The target was a lipocalin-like protein from Flavobacterium, possibly a single domain of it. Its binding site lay along one helix and the neighbouring strands.

Target sequence: MMKKLIVLLSLVFMYSCSSDESQDGMSIDGGYNINAKINPPQWIQGTWIDSKGQIFEFTKSDITCNSYGNLYSAKGEVQYYIIQDEDPEITQTQTDDSYILQYKNSASSKRTYSFVKISDTEIESKGAFKGIYTKK

Starting minibinder, 69 residues: DFPDFKGMTEAEFAVKVRQYQADFFRENGLPEDAILLTDKQVRLIRLLSPEDVVYFVQAAYAHTKAAQQ

Structure prediction before any mutation:
């Protein structure tokens, strides 16, 4: 119930991923879908909580995190950059045991979500909101 | 929360979303007019779900607040 706090996250983890993913960009005239190409793999979908009470939720189309009462959405932040005409670069990669989502606005900021599967019930976030999370 | 806007006209939505963004900024310590949503931006925001409108405004707030520092 507290006032929202600004959380400054400055994570710089990079590897270059040459992915030619075309997505429907925003169109002033056609304006249908603001597509953030965020597709968490099935194994990570659900709700995960760490020992500090931070909560990740993964859906088929988004990553959200409740960190001490502050809500963050990867889709929401990407959509914000797109609506600001900033043309964010979005890179998404996954293996059987990992999932990485990165995006960068043209101005400076890069957001990295990086997860490793420890077991069916545990993941580690190595990017934003680092820690060990247990499936709820 | 942002209300479901199914059935809202574009003009009604524009008033609602601008007011919501202004109120959120004021309630969290930024001037109501620290950003001004253009008509183009409002049309694009209208394509979002109500939940995603909230996430948009939160992202706008965070970036605006960071720029003050």
């Amino acid at each position: 119930m507290m006032k929202k706090l600004i959380v400054l996250l400055s994570l710089v983890f990079m590897y270059s991923c040459s992915s030619d993913e075309s997505q429907d960009g925003m169109s002033i005239d056609g304006g249908y879908n603001i597509n953030a190409k965020i597709n968490p793999p099935q194994w990570i979908q659900g709700t995960w909580i760490d020992s500090k009470g931070q909560i990740f939720e993964f859906t088929k189309s988004d990553i959200t995190c409740n960190s001490y009462g502050n809500l963050y959405s990867a889709k929401g932040e990407v959509q914000y950059y797109i609506i600001q005409d900033e043309d964010p670069e979005i890179t998404q990669t996954q293996t059987d045991d990992s999932y990485i989502l990165q995006y960068k606005n043209s101005a400076s900021s890069k957001r990295t979500y990086s997860f490793v599967k420890i077991s069916d019930t545990e993941i580690e976030s190595k990017g934003a909101f680092k820690g060990i999370y247990t499936k709820k | 929360d942002f209300p479901d806007f199914k059935g809202m006209t574009e003009a009604e939505f524009a008033v609602k979303v601008r007011q919501y963004q202004a109120d959120f900024f004021r309630e969290n310590g930024l001037p109501e007019d620290a950003i001004l949503l253009t008509d183009k931006q409002v049309r694009l925001i209208r394509l979002l779900s109500p939940e995603d409108v909230v996430y948009f405004v939160q992202a706008a707030y965070a970036h605006t607040k960071a720029a003050q520092q």

All structures and binding effects described here were predicted by computation; none was measured in a laboratory.

At the start, binder residues Gln41, Leu44, Ile45 and Phe56 surrounded Ile83 on the target helix, while Phe56, Ala59, Ala60 and His63 lined the target's Tyr80. The binder's Asp52 paired with target Lys75, and its Tyr55 rested on the strands. Each candidate carried one substitution in the incumbent, the best binder so far, and replaced it only if predicted to bind better.

In simulations of the complex, the lysine 40 to glutamate variant was predicted to bind about as favorably as the incumbent. Neither side chain, on the binder's second helix, held a lasting contact with the target, which may explain why reversing the charge mattered little.

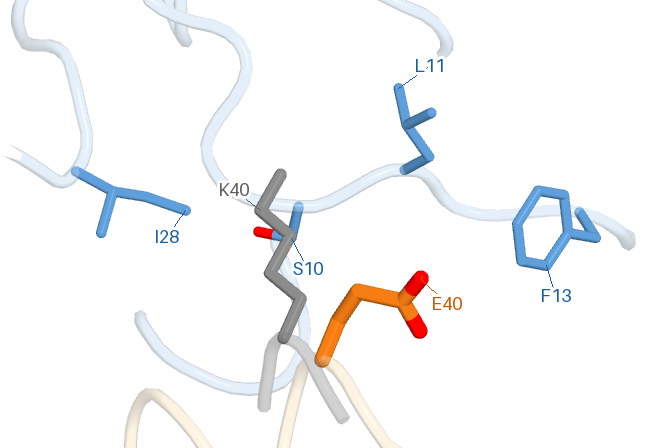
Lysine 40 to glutamate, with the old side chain in gray, the new one in orange and target Ser10, Leu11, Phe13 and Ile28 in blue. Here and below, any dashes link polar atoms that lie close in one sampled model; the text goes by what most predictions agree on, which may be fewer bonds.

Changing alanine 60 to serine, on the third helix, was expected to leave binding much the same. Both residues lay against target Tyr80, and serine was apparently small enough to fit despite its added hydroxyl.

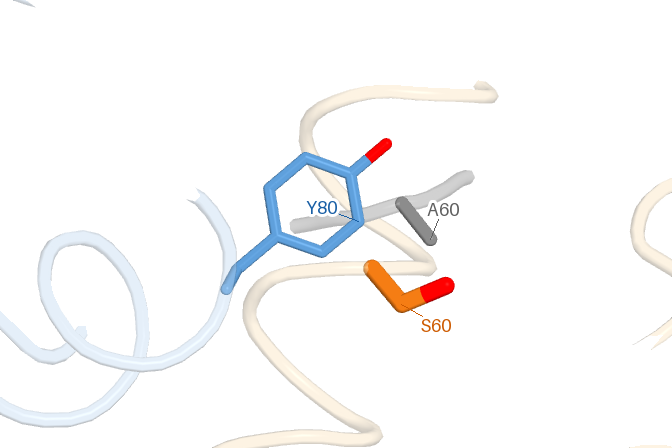
Alanine 60 to serine, with target Tyr80.

The modelled aspartate 52 to leucine candidate seemed to bind far less strongly than the incumbent. Aspartate, early in the third helix, had formed a salt bridge with target Lys75. Leucine offered no charge to pair with that lysine, a likely reason why no reliable binding arrangement emerged.

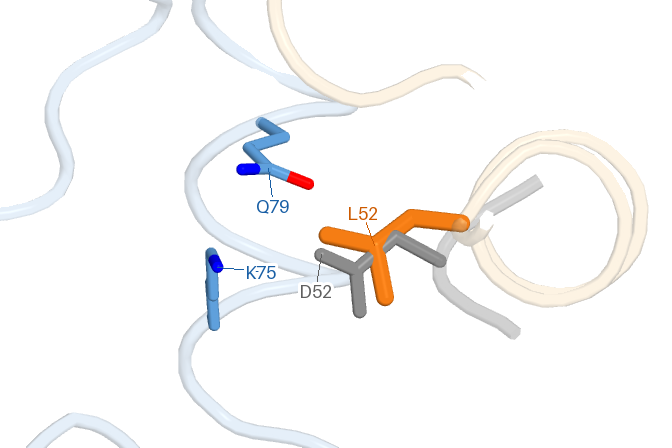
Aspartate 52 to leucine, overlaid on the earlier pose, with target Lys75 and Gln79.

In simulations, the tyrosine 55 to glutamate variant was predicted to bind less favorably. The third-helix ring had covered Thr64 and Ser73 on the target's strands. Glutamate presumably could not replace that broad surface, and the binder's placement became uncertain.

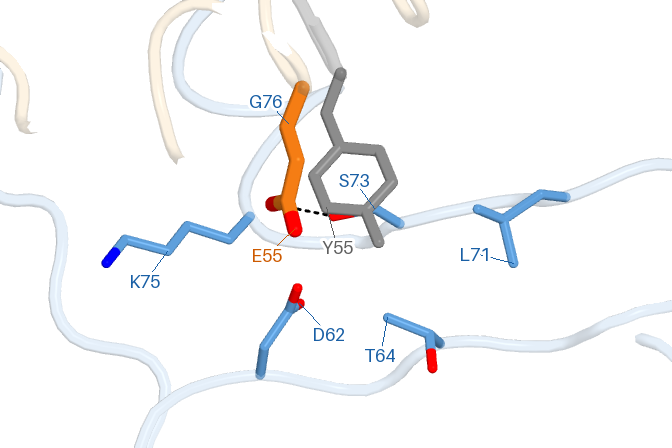
Tyrosine 55 to glutamate, with target residues including Thr64, Leu71 and Ser73.

Changing alanine 60 to isoleucine was predicted to weaken binding. Alanine had fitted against target Tyr80, whereas the variant could not be placed with confidence. Since serine had been tolerated, the larger, branched side chain probably lacked room.

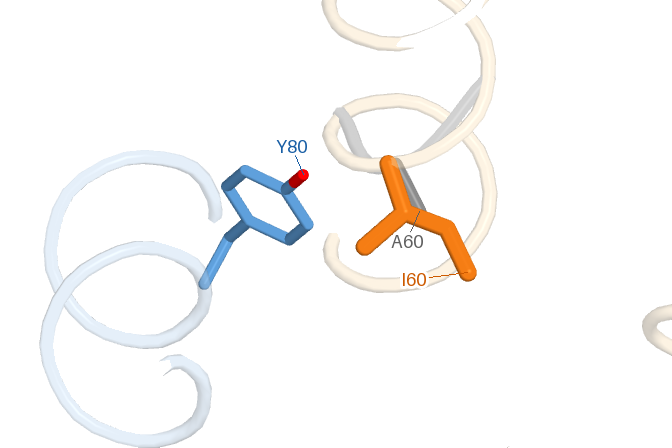
Alanine 60 to isoleucine, overlaid on the earlier pose, with target Tyr80.

The modelled isoleucine 45 to tyrosine candidate appeared to bind far less strongly. Isoleucine, on the second helix, had made a nonpolar contact with target Ile83. With tyrosine there was no convincing complex, perhaps because its long, polar-tipped ring disrupted the cluster around that residue.

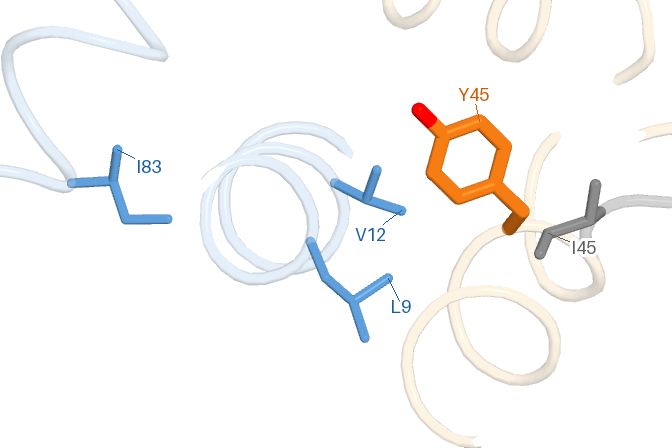
Isoleucine 45 to tyrosine, with target Leu9, Val12 and Ile83.

In the simulated complex, the lysine 65 to leucine variant was predicted to bind about as favorably as the incumbent. This third-helix position engaged the target consistently in neither form, so the added nonpolar surface seemed to have no partner.

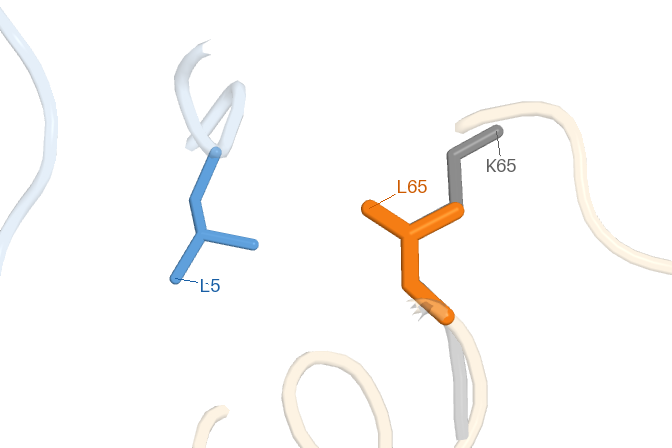
Lysine 65 to leucine, with target Leu5 and the old binder overlaid on the new pose.

The substitution of leucine 44 to phenylalanine was expected to make binding weaker. Leucine had leaned from the second helix onto target Ile83, and the variant had no well-defined placement. Both side chains were hydrophobic, which suggested that shape mattered here.

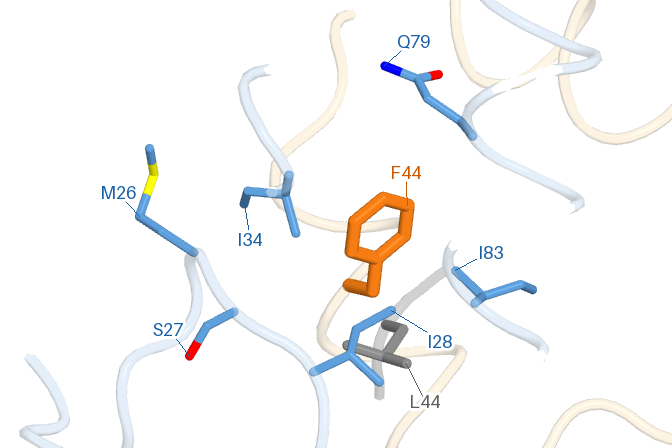
Leucine 44 to phenylalanine, with target residues including Ile34, Gln79 and Ile83.

The leucine 48 to valine candidate was predicted to bind far less strongly. From the loop between the second and third helices, leucine had reached target Gln79. Valine, shorter and branched nearer the backbone, may have fallen short or strained the loop, but the complex was too uncertain to tell.

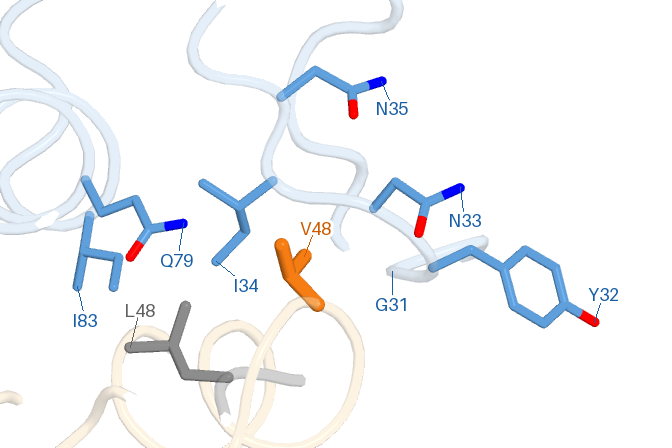
Leucine 48 to valine, overlaid on the earlier pose, with target residues including Ile34, Gln79 and Ile83.

In simulations, the isoleucine 35 to phenylalanine variant was predicted to bind more favorably, and it became the incumbent. Isoleucine, in a binder loop, had made no persistent contact. As the binder shifted, phenylalanine met target Tyr80 and Gln84, whose flat ring and amide offered plausible partners for an aromatic side chain.

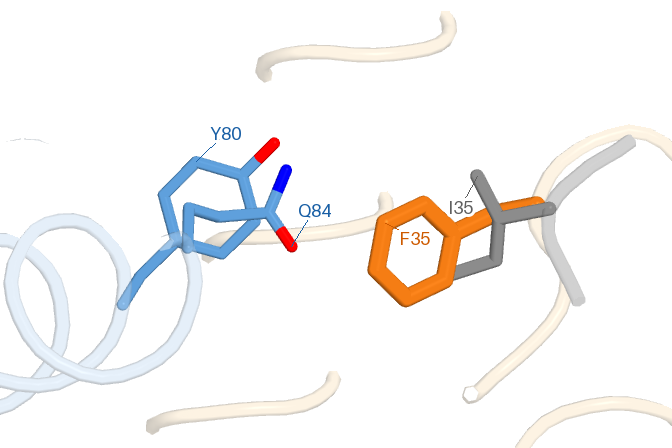
Isoleucine 35 to phenylalanine, with target Tyr80 and Gln84 and the old binder overlaid on the new pose.

Changing leucine 48 to aspartate was predicted to make binding much weaker. The loop residue exchanged its packing against target Ile34 and Gln79 for a salt bridge with Lys75. Other contacts rearranged too, with binder Ile45 leaving target Ile83 and binder Ala59 leaving target Tyr80. Together with the valine result, this suggested a need for leucine's nonpolar reach that a charge pair could not meet.

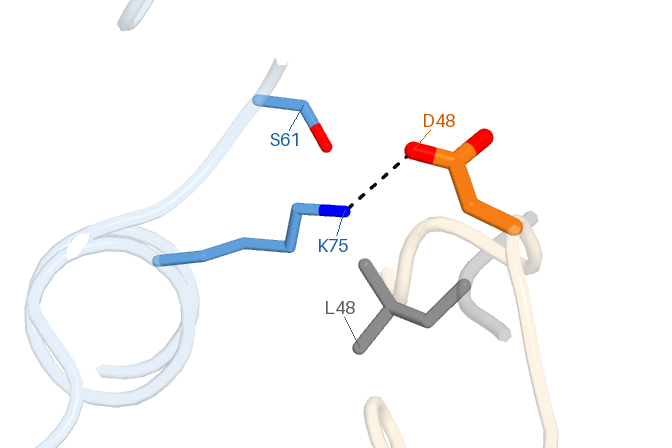
Leucine 48 to aspartate, with target Ser61 and Lys75 and the old binder overlaid on the new pose.

The phenylalanine 35 to leucine candidate seemed, as modelled, to bind about as strongly as the incumbent, so Phe35 stayed. Leucine gave up the contacts with target Tyr80 and Gln84 at no evident cost. Those contacts alone therefore did not explain phenylalanine's advantage over isoleucine.

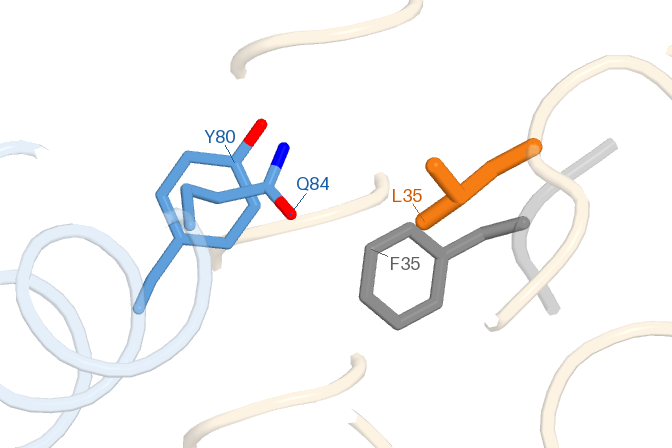
Phenylalanine 35 to leucine, with target Tyr80 and Gln84.

For the phenylalanine 56 to tryptophan variant, the computed binding was less favorable than the incumbent's. This third-helix residue kept its contacts with target Tyr80 and Ile83 and added Gln79. The binder also moved, so the larger ring system may have crowded the target helix even while touching more of it.

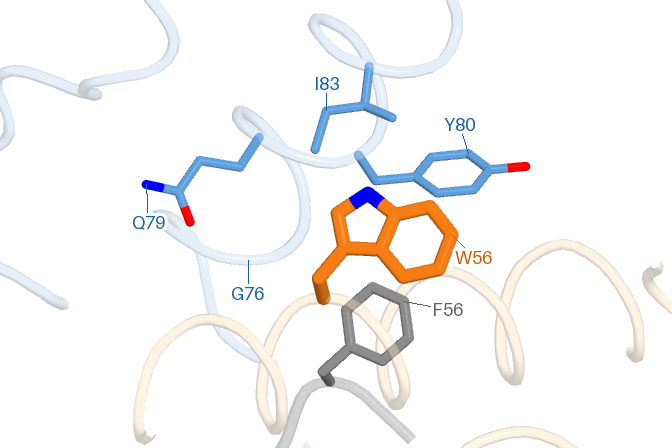
Phenylalanine 56 to tryptophan, with target Gly76, Gln79, Tyr80 and Ile83.

Changing phenylalanine 56 to tyrosine was expected to make little difference to binding, and the substitution was not kept. The ring still met target Tyr80 and Ile83, and a hydrogen bond to Gln84 appeared. Any gain may have been offset by the cost of stripping water from the hydroxyl, or by binder Leu48 parting from target Ile34.

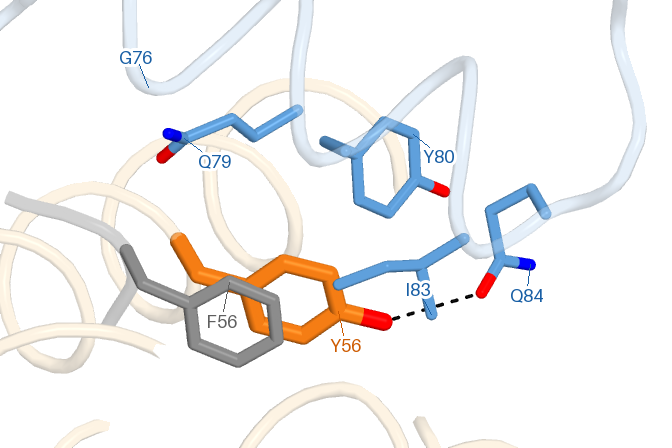
Phenylalanine 56 to tyrosine, with target residues including Tyr80, Ile83 and Gln84.

The modelled alanine 62 to leucine candidate appeared to bind more strongly, and Leu62 joined Phe35 in the incumbent. Alanine had had no regular partner, whereas leucine extended from the third helix to target Asn70 and Tyr72. The longer side chain probably helped by burying more of the strand surface.

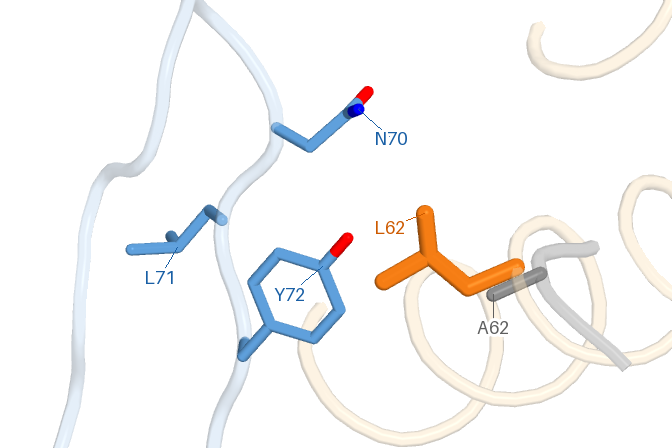
Alanine 62 to leucine, with target Asn70, Leu71 and Tyr72.

In simulations, the leucine 62 to glutamine variant was predicted to bind less favorably. Glutamine still touched target Tyr72 but lost Asn70. Length alone thus seemed insufficient, and a branched hydrocarbon appeared to suit the patch better than a flexible amide.

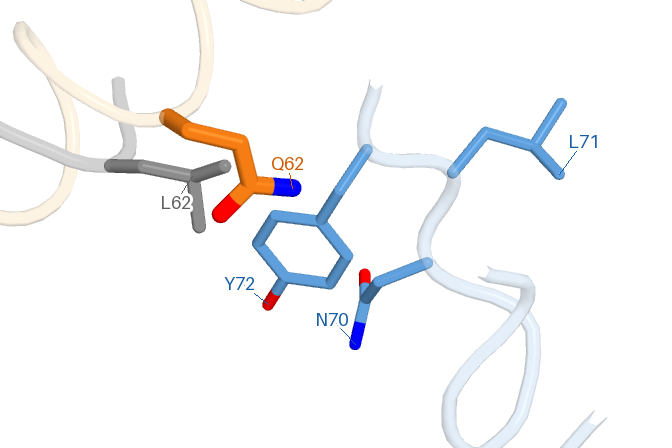
Leucine 62 to glutamine, with target Asn70, Leu71 and Tyr72.

Changing phenylalanine 56 to leucine was predicted to tighten binding, and this candidate became the incumbent. Leucine retained target Tyr80 and Ile83 and gained Gln79, although binder Phe35 slipped away from target Gln84. Tryptophan had also reached Gln79, so the benefit more likely came from a compact side chain fitting closely against the helix.

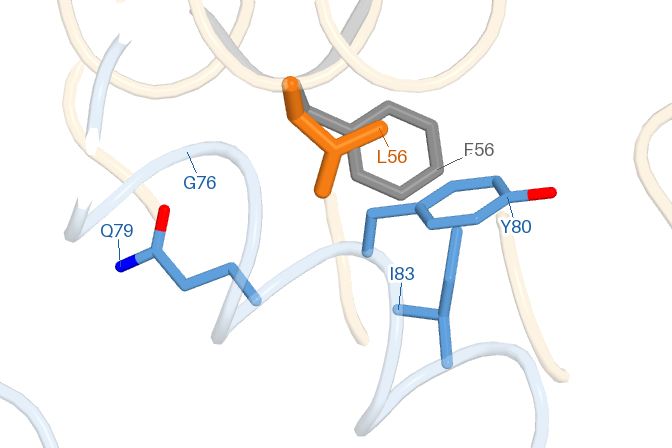
Phenylalanine 56 to leucine, with target Gly76, Gln79, Tyr80 and Ile83 and the old binder overlaid on the new pose.

The tyrosine 55 to lysine candidate seemed, as modelled, to bind far less strongly. Lysine kept target Ser73 and formed a salt bridge with Asp62, but lost the ring's contacts with Thr64 and Leu71. The shifted binder picked up contacts near the target's amino terminus, while its Phe35 and Ala59 left target Tyr80 and its Gln41 lost a hydrogen bond to target Gln84. As with glutamate, a charged chain appeared to be a poor replacement for the ring.

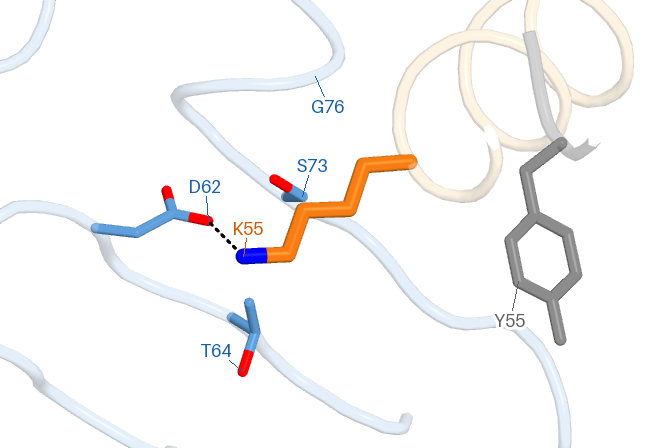
Tyrosine 55 to lysine, with target Asp62, Thr64, Ser73 and Gly76 and the old binder overlaid on the new pose.

The best design overall combined isoleucine 35 to phenylalanine, alanine 62 to leucine and phenylalanine 56 to leucine. It was predicted to bind far better than the start, with a confidently modelled interface.

Final sequence: DFPDFKGMTEAEFAVKVRQYQADFFRENGLPEDAFLLTDKQVRLIRLLSPEDVVYLVQAAYLHTKAAQQ

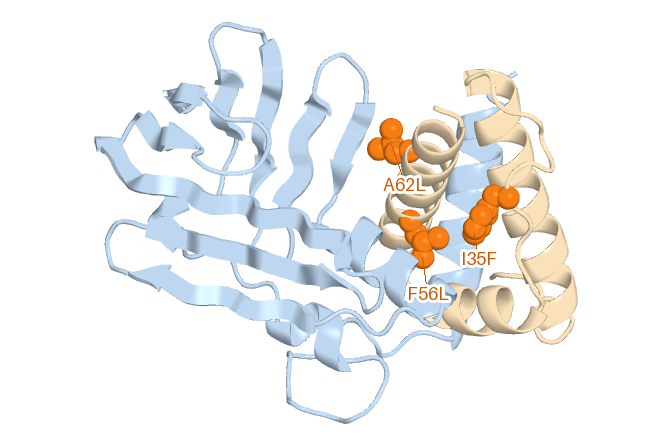
The whole final complex, with the target in pale blue, the binder in pale orange and the substituted Phe35, Leu56 and Leu62 side chains as orange spheres.

Along the target helix, the predictions favored closely fitted nonpolar side chains. The binder's Leu44, Ile45, Leu48 and Leu56 together covered target Gln79, Tyr80 and Ile83, with a small residue, alanine or serine, at binder position 60. Phenylalanine and leucine served similarly at position 35. On the strands, the predictions favored tyrosine at binder position 55 and leucine at 62.

Among the polar contacts, they favored keeping binder Asp52 opposite target Lys75. The final model also paired binder Gln41, His63, Glu27 and Lys40 with target Gln84, Glu77, Lys4 and Asp85, respectively, though the value of these links was not isolated. The changes to avoid were added bulk at binder positions 44, 45 and 60, tryptophan at 56, shorter side chains at 48, glutamine at 62, and charges at 48 or 55, even where they formed a new salt bridge.